# Reading the interface of a minibinder against a DUF7344 protein

The surface this binder covers is a mostly helical patch on a DUF7344 domain-containing protein from Halohasta, where histidines sit among charged, polar and nonpolar neighbours. The binder, 83 residues long, meets it with two helices.

Target sequence: MSNSHPPTQTDASTLLTDTIRRRICSILTDPDPPVSERDLAGELAARCLDTPANEITPDQRQQQLIQLHHHQLPKLADYGLVTYDQSMRTVSITDAGREALAAVSDGQQNPRAAVTVTN

Starting binder: SEEESLKEAYYLVSYFERKSKSMSPEEAVEYLRYLIKFLEEYLSSEDALEILRRLEKIVKDLSDDKKKILEKIIDEAEKKFNQ

Structure prediction before any mutation:
């Protein structure tokens, strides 16, 4: 009963073990918030393809925009890592998102954050 | 992990259930094709077919301008997973 499994800080940092969600949050730490979804889509495409942002095609941007709008941003917002205004199409990283991103970087050397002991 | 992928798939289904009525036909097709690619990449055929059956129930409640095209997309995906 007391262990009802609500989303927790551990669940939130587990989201950023995913490479795409980690890149999204990393991109969001640099510019002043709020960041437009369209600008985020372009920068995400650039990083995924290792290509300068000004060389990203409209189709490449659109593929990332679909994923961001329908999947990644709603989920990151549900877990409190970003605030996502779907009507204005803007996104801001939260303090929890910054903390989760930092934990994943340290977690490569200290995996404790993601682990209930499986041994 | 497979458990995480299945949880992710159920999240995507739940999101579609909440938003599909407000999507244009074009947006709904985009979303469904994205979801089916996720199923192909991360789930077993058995789990993917269960997800597709849930999507089919959602699509049956949609307006005619979305229903037929989305059912066709689901049917094509089901055939692919059943091969």
């Amino acid at each position: 009963m007391s262990n009802s499994h609500p989303p927790t800080q551990t669940d939130a940092s587990t989201l950023l073990t995913d490479t795409i969600r980690r890149r999204i949050c990393s991109i969001l730490t640099d510019p002043d918030p709020p960041v437009s979804e369209r600008d985020l889509a372009g920068e995400l495409a650039a990083r995924c393809l290792d290509t300068p942002a000004n060389e990203i095609t409209p189709d490449q941007r659109q593929q990332q925009l679909i994923q961001l709008h329908h999947h990644q941003l709603p989920k990151l917002a549900d877990y409190g890592l970003v605030t996502y205004d779907q009507s204005m199409r803007t996104v801001s990283i939260t303090d929890a998102g910054r903390e989760a991103l930092a934990a994943v970087s340290d977690g490569q050397q200290n995996p404790r954050a993601a682990v209930t002991v499986t041994n | 992990s497979e458990e995480e992928s299945l949880k992710e798939a159920y999240y995507l289904v739940s999101y579609f259930e909440r938003k599909s009525k407000s999507m244009s036909p074009e947006e709904a097709v985009e979303y469904l094709r994205y979801l089916i690619k996720f199923l192909e990449e991360y789930l077993s055929s058995e789990d993917a077919l269960e997800i597709l059956r849930r999507l089919e129930k959602i699509v049956k409640d949609l307006s005619d301008d979305k229903k037929k095209i989305l059912e066709k997309i689901i049917d094509e995906a089901e055939k692919k997973f059943n091969q």

All structures and binding changes here are a model's predictions, not measurements. Each variant carries one or more swaps in the binder and is compared with the current lead, initially the starting design.

## The first helix and its neighbours

What does Y11N do? Tyr11, in the binder's first helix, rests against target Lys75.

Result: The swap is predicted to diminish binding sharply, and the model finds no reliable binding arrangement. Asparagine is probably too small to cover lysine's hydrocarbon stem as a ring does.

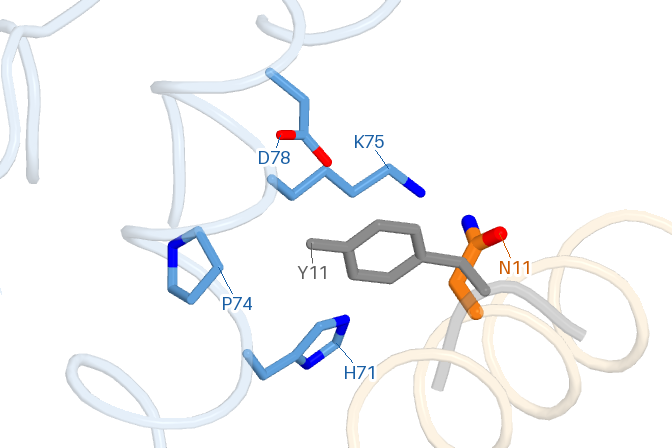
Y11N beside target His71, Pro74, Lys75 and Asp78, with the old side chain gray, the new one orange and target residues blue. Throughout, dashed lines are the polar contacts of just the one model drawn; some don't hold up in repeat predictions, and the text doesn't count them.

How does L12A fare? Next along the helix, binder Leu12 leans on target His71.

Result: This is a far poorer predicted binder, with no trustworthy placement on the target. Alanine's methyl group likely leaves a gap beside the histidine ring.

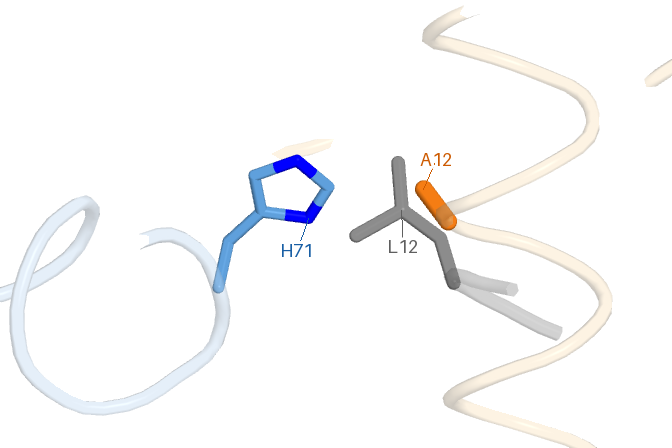
L12A with target His71.

What follows from E8K? Binder Glu8 forms salt bridges with target Arg21 and Lys75, lies against Lys75 and His71, and hydrogen-bonds to the histidine.

Result: Predicted binding weakens drastically, leaving the complex uncertain. A positive charge facing two positive partners presumably turns attraction into repulsion.

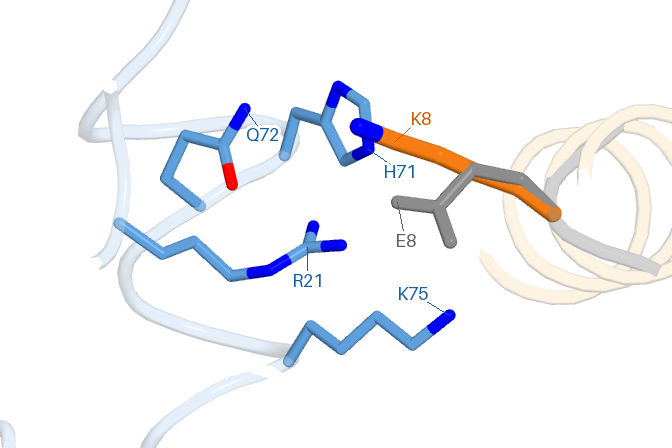
E8K overlaid on the earlier pose, near target Arg21, His71 and Lys75.

How does L12K compare? The binder's Leu12 offers target His71 a branched, nonpolar surface.

Result: The variant is a much poorer predicted binder and cannot be placed reliably. Lysine has length, but it lacks leucine's branching and may bring charge into a sheltered spot.

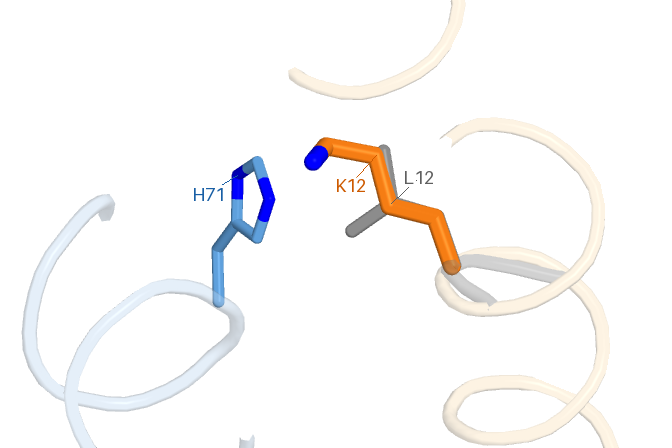
L12K overlaid on the earlier pose, next to target His71.

What about E8A? The binder's Glu8 is the acidic partner of target Arg21 and Lys75, and also engages His71.

Result: The swap is predicted to weaken binding greatly, with no dependable pose. Alanine introduces no repulsion, so losing the acidic side chain appears costly in itself.

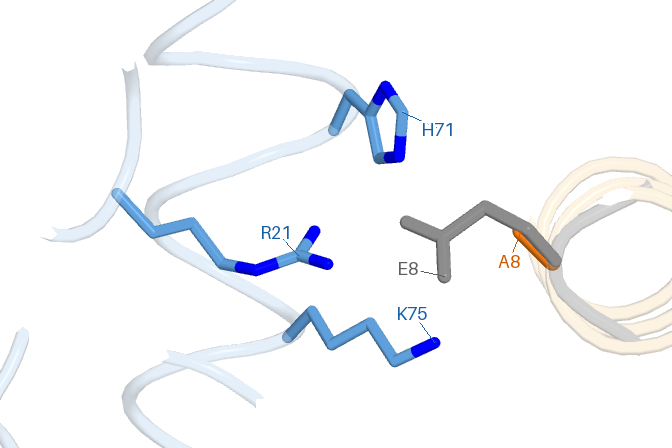
E8A overlaid on the earlier pose, facing target Arg21, His71 and Lys75.

## Both helices around the histidines

What does E8V+Y31G+Y34R do? Besides Glu8 and its salt bridges, this changes two residues in the binder's second helix. Tyr31 touches target His70, while Tyr34 covers Ile66, Gln67 and His71 and hydrogen-bonds to the last.

Result: Predicted binding falls steeply, and no convincing complex emerges. Losing the acid could be enough, so the cost of removing either ring is unknown.

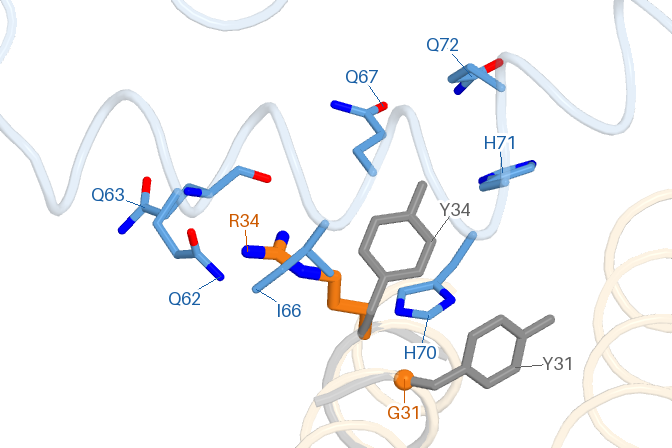
Y34R and Y31G overlaid on the earlier pose, near target Ile66, Gln67, His70 and His71.

What is the effect of E27Y? Glu27, in the binder's second helix, only grazes target His70.

Result: The swap is predicted to boost binding and becomes the current lead. Tyr27 lies against target His69 and His70 and hydrogen-bonds to Gln86, so a ring with a polar tip seems to suit this site. The binder also shifts: its Arg18 pairs with target Asp78 and its Phe38 reaches His71, while its Tyr15 leaves His70 and its Glu30 leaves Gln62 and Ile66.

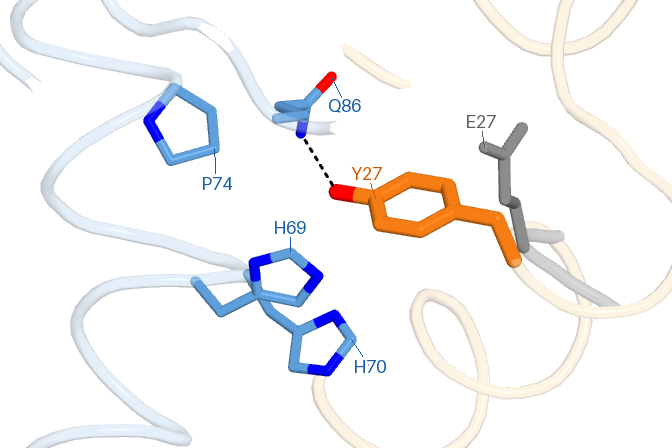
E27Y near target His69, His70, Pro74 and Gln86, with the old binder overlaid on the new pose.

How does R18F+Y34R+F38I fare? Binder Arg18 has a salt bridge to target Asp78. Binder Tyr34 touches Gln67, His70 and His71, hydrogen-bonding to His71, which binder Phe38 also contacts.

Result: The combination is a far poorer predicted binder, without a credible pose. Removing two rings beside target His71 may be responsible, but the lost charge pair cannot be assessed separately.

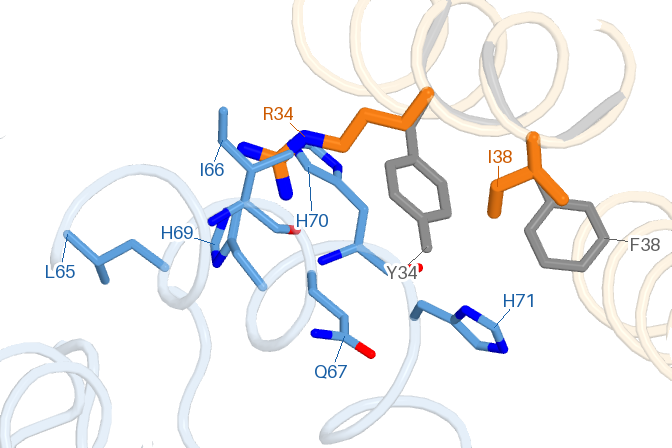
Y34R and F38I overlaid on the earlier pose, near target Gln67, His70 and His71.

What happens with Y15M? Tyr15, in the binder's first helix, sits against target Pro74.

Result: A large boost in binding is predicted, and Met15 joins Tyr27 in the current lead. Methionine keeps the proline contact as the pose shifts. Binder Tyr27 gains a hydrogen bond to target His69 and binder Glu30 returns to Ile66, although the Arg18 salt bridge and Glu8's packing against His71 disappear. A flexible chain may let the helices settle better than a rigid ring does.

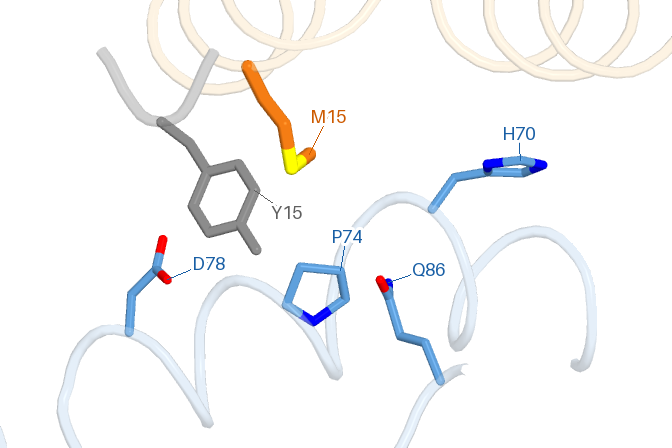
Y15M among target His70, Pro74, Asp78 and Gln86.

## The second helix and adjoining positions

What does L12M+E30D+Y31F do? Binder Leu12 contacts target His71, and binder Tyr31 contacts His70. Binder Glu30 now lies along Ile66 and His70, hydrogen-bonding to the histidine.

Result: These swaps are predicted to diminish binding greatly. Met12 and Phe31 keep their partners, but Asp30 reaches only Ile66. Binder Met15 and Met23 pick up target His70, while Tyr27 loses its bond to His69 and Phe38 leaves His71. Aspartate's shorter reach is a plausible cause, though it is not isolated here.

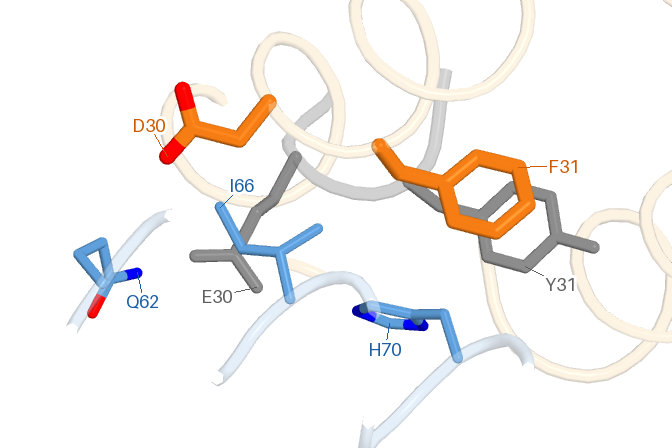
E30D and Y31F near target Gln62, Ile66 and His70.

How does E30N compare? Binder Glu30 spans target Ile66 and His70, with a hydrogen bond to the latter.

Result: It is a much poorer predicted binder. The pose moves, and Asn30 merely brushes target Gln62 and Ile66. Like aspartate, asparagine is a carbon shorter than glutamate and probably cannot reach His70.

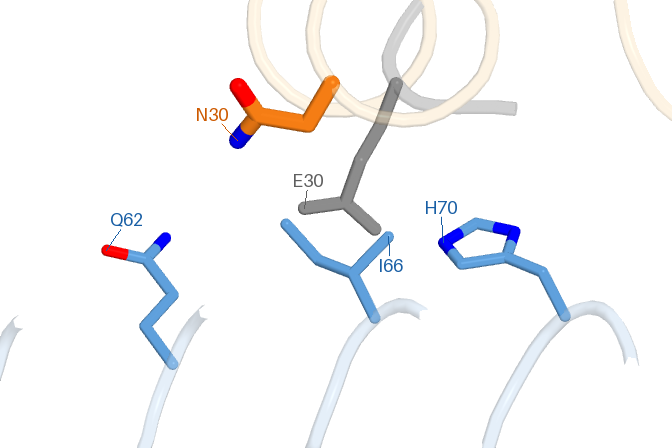
E30N beside target Gln62, Ile66 and His70.

What comes of A28L? Ala28, in the binder's second helix, has no persistent contact with the target.

Result: The swap is predicted to weaken binding. Leu28 also stays clear of the target. Binder Tyr27 loses its bond to target His69, although Glu8 regains packing against His71 and Arg18 its salt bridge to Asp78. Extra bulk may act indirectly through the binder's own packing, but the contacts do not settle this.

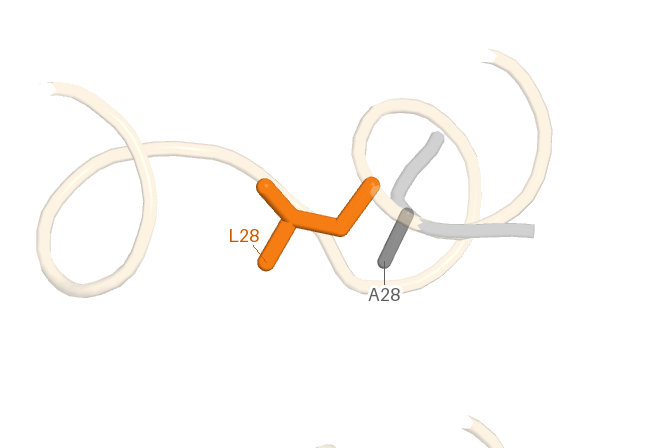
A28L, with no target residue near enough to be drawn.

What about Y11F+R18M+E30F? Binder Tyr11 now lies against target His71 and Lys75, hydrogen-bonding to the Lys75 backbone and to Asp78. Binder Arg18 only skims Asp78, and binder Glu30 engages Ile66 and His70.

Result: The variant is a poorer predicted binder. In a shifted pose, Phe11 just brushes target His70 and Pro74, Met18 has no lasting partner, and Phe30 meets Asp59, Gln62 and Ile66. Binder Tyr27 and Tyr31 gain Ile66, but Tyr27 leaves His69, Met15 leaves Pro74, and Glu26 nears the like-charged target Asp59. Neither phenylalanine can form the old side-chain hydrogen bonds, which may let the binder slide.

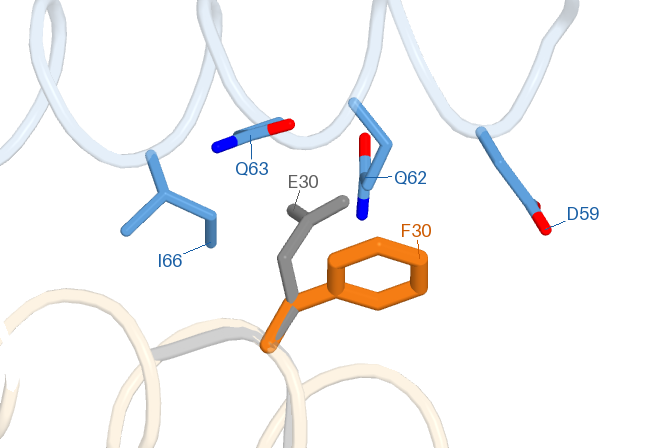
E30F near target Asp59, Gln62 and Ile66, with the old binder overlaid on the new pose.

## The stretch from target Ile66 to Asp78

How does L12I+K19L+Y34H fare? Binder Leu12 touches target His71, and binder Lys19 grazes Gln86. Binder Tyr34 covers Ile66, Gln67 and His71, with a hydrogen bond to His71.

Result: Binding is predicted to weaken substantially. Ile12 stays on target His71, Leu19 skims His70, and His34 retains Tyr34's contacts except Ile66. As the binder shifts, its Tyr11 trades Lys75 packing and the Asp78 bond for Pro74, its Met15 moves from Pro74 to His70, and its Glu8 packs against Lys75. Altered shapes around His71 may unseat the first helix, though no single swap can be blamed.

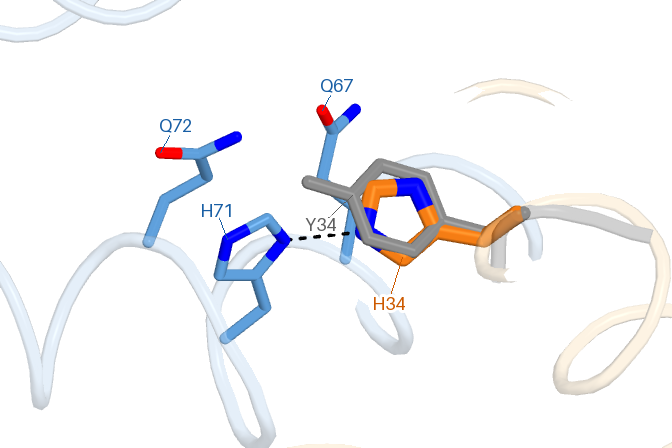
Y34H near target Gln67, His71 and Gln72, with the old binder overlaid on the new pose.

What follows from Y11V+L12H+Y34K? Binder Tyr11, Leu12 and Tyr34 all touch target His71. Tyr11 also engages Lys75 and Asp78, and Tyr34 reaches Ile66 and Gln67.

Result: This is a far poorer predicted binder, and its position on the target is unresolved. The swaps together probably dismantle the aromatic and nonpolar enclosure around His71.

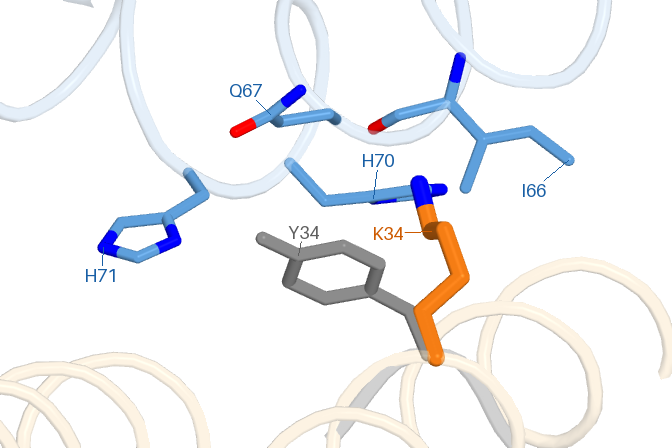
Y34K overlaid on the earlier pose, near target Ile66, Gln67, His70 and His71.

What does E8D+Y11W+M15R do? Binder Glu8 pairs with target Arg21 and Lys75 and hydrogen-bonds to His71. Binder Tyr11 engages His71, Lys75 and Asp78, and binder Met15 rests on Pro74.

Result: The set is predicted to strengthen binding, and all three swaps enter the current lead. With a shift in pose, Asp8 keeps both salt bridges and touches target His71 without the hydrogen bond, though it sits near the like-charged Asp18. Trp11 spans His71, Pro74 and Lys75 and hydrogen-bonds to Asp78, while Arg15 stays on Pro74. Tryptophan's broad ring and NH donor could explain the gain, but no swap is tested alone.

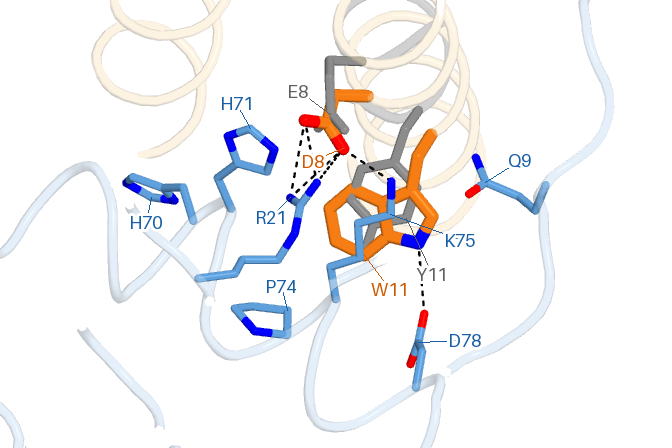
Y11W and E8D among target Arg21, His71, Pro74, Lys75 and Asp78.

What is the effect of E30Q? Binder Glu30 still lies along target Ile66 and His70 and hydrogen-bonds to His70.

Result: Predicted binding is essentially unchanged, so the current lead keeps glutamate. Gln30 reproduces those contacts. Set beside E30N, this suggests that reach and a polar tip matter more here than charge.

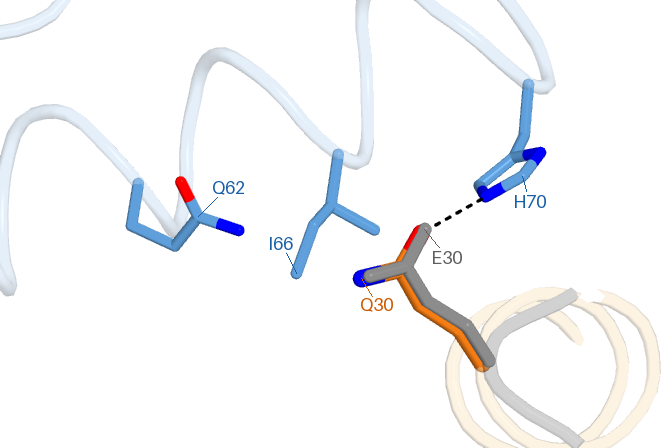
E30Q beside target Gln62, Ile66 and His70.

How does F38M compare? Phe38, in the binder's second helix, leans against target His71.

Result: The variant is about as good a predicted binder, and Phe38 stays. Met38 makes only a glancing contact with His71, which suggests that close packing from this position adds little.

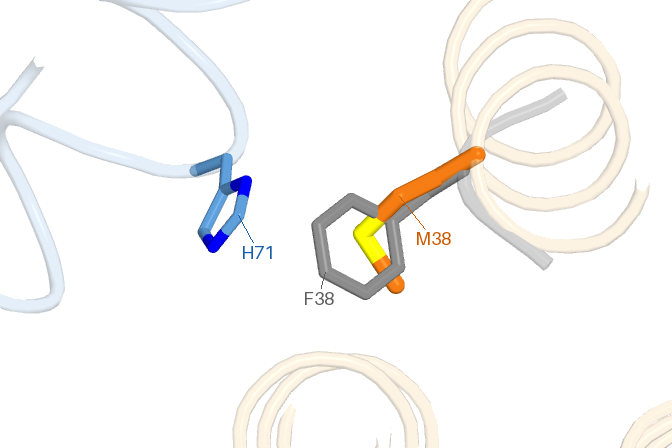
F38M with target His71.

What happens with L6V+W11F+R15H? Binder Leu6 has no lasting target contact. Binder Trp11 covers target His71, Pro74 and Lys75 and bonds to Asp78, while binder Arg15 touches Pro74.

Result: The swaps are predicted to diminish binding sharply. Val6 remains away from the target, Phe11 keeps Pro74 and Lys75 but loses His71 and the Asp78 bond, and His15 only grazes Pro74. Binder Asp8 is no longer close to target Asp18, but that relief is evidently not enough. The missing donor at 11 and shorter side chain at 15 may both contribute.

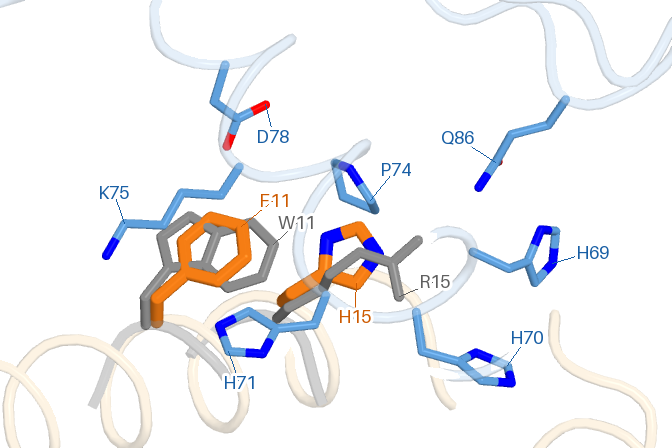
W11F and R15H near target His71, Pro74, Lys75 and Asp78.

## The whole interface

The best design carries E8D+Y11W+Y15R+E27Y. It is a far better predicted binder than the starting design, and its interface is modelled with confidence.

Final binder: SEEESLKDAYWLVSRFERKSKSMSPEYAVEYLRYLIKFLEEYLSSEDALEILRRLEKIVKDLSDDKKKILEKIIDEAEKKFNQ

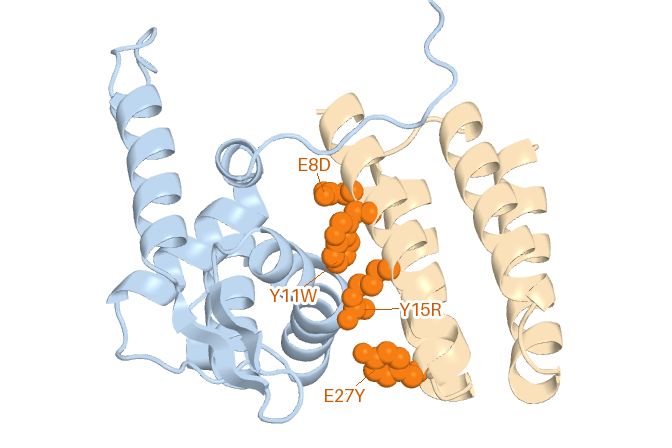
The final complex, with the target pale blue, the binder pale orange and side chains that differ from the start shown as orange spheres.

On the binder's first helix, the predictions favor an acid at position 8, facing target Arg21 and Lys75. Position 11 suits a large ring that can donate a hydrogen bond to target Asp78, as tyrosine and tryptophan do. Leucine at 12, against target His71, is unmatched by any variant tried. Position 15 appears to prefer a long, flexible chain over target Pro74, such as methionine or arginine.

On the second helix, they favor tyrosine at 27, against target His69 and His70, and glutamate or glutamine at 30, long enough to hydrogen-bond to His70. Tyr31 and Tyr34 complete the cover over the target's Ile66-to-His71 stretch, although they are only ever replaced alongside other swaps. Position 38 accepts phenylalanine or methionine.

The predictions argue against removing or reversing the charge at binder position 8, shrinking 11, placing alanine or lysine at 12, shortening 30, and enlarging 28 to leucine.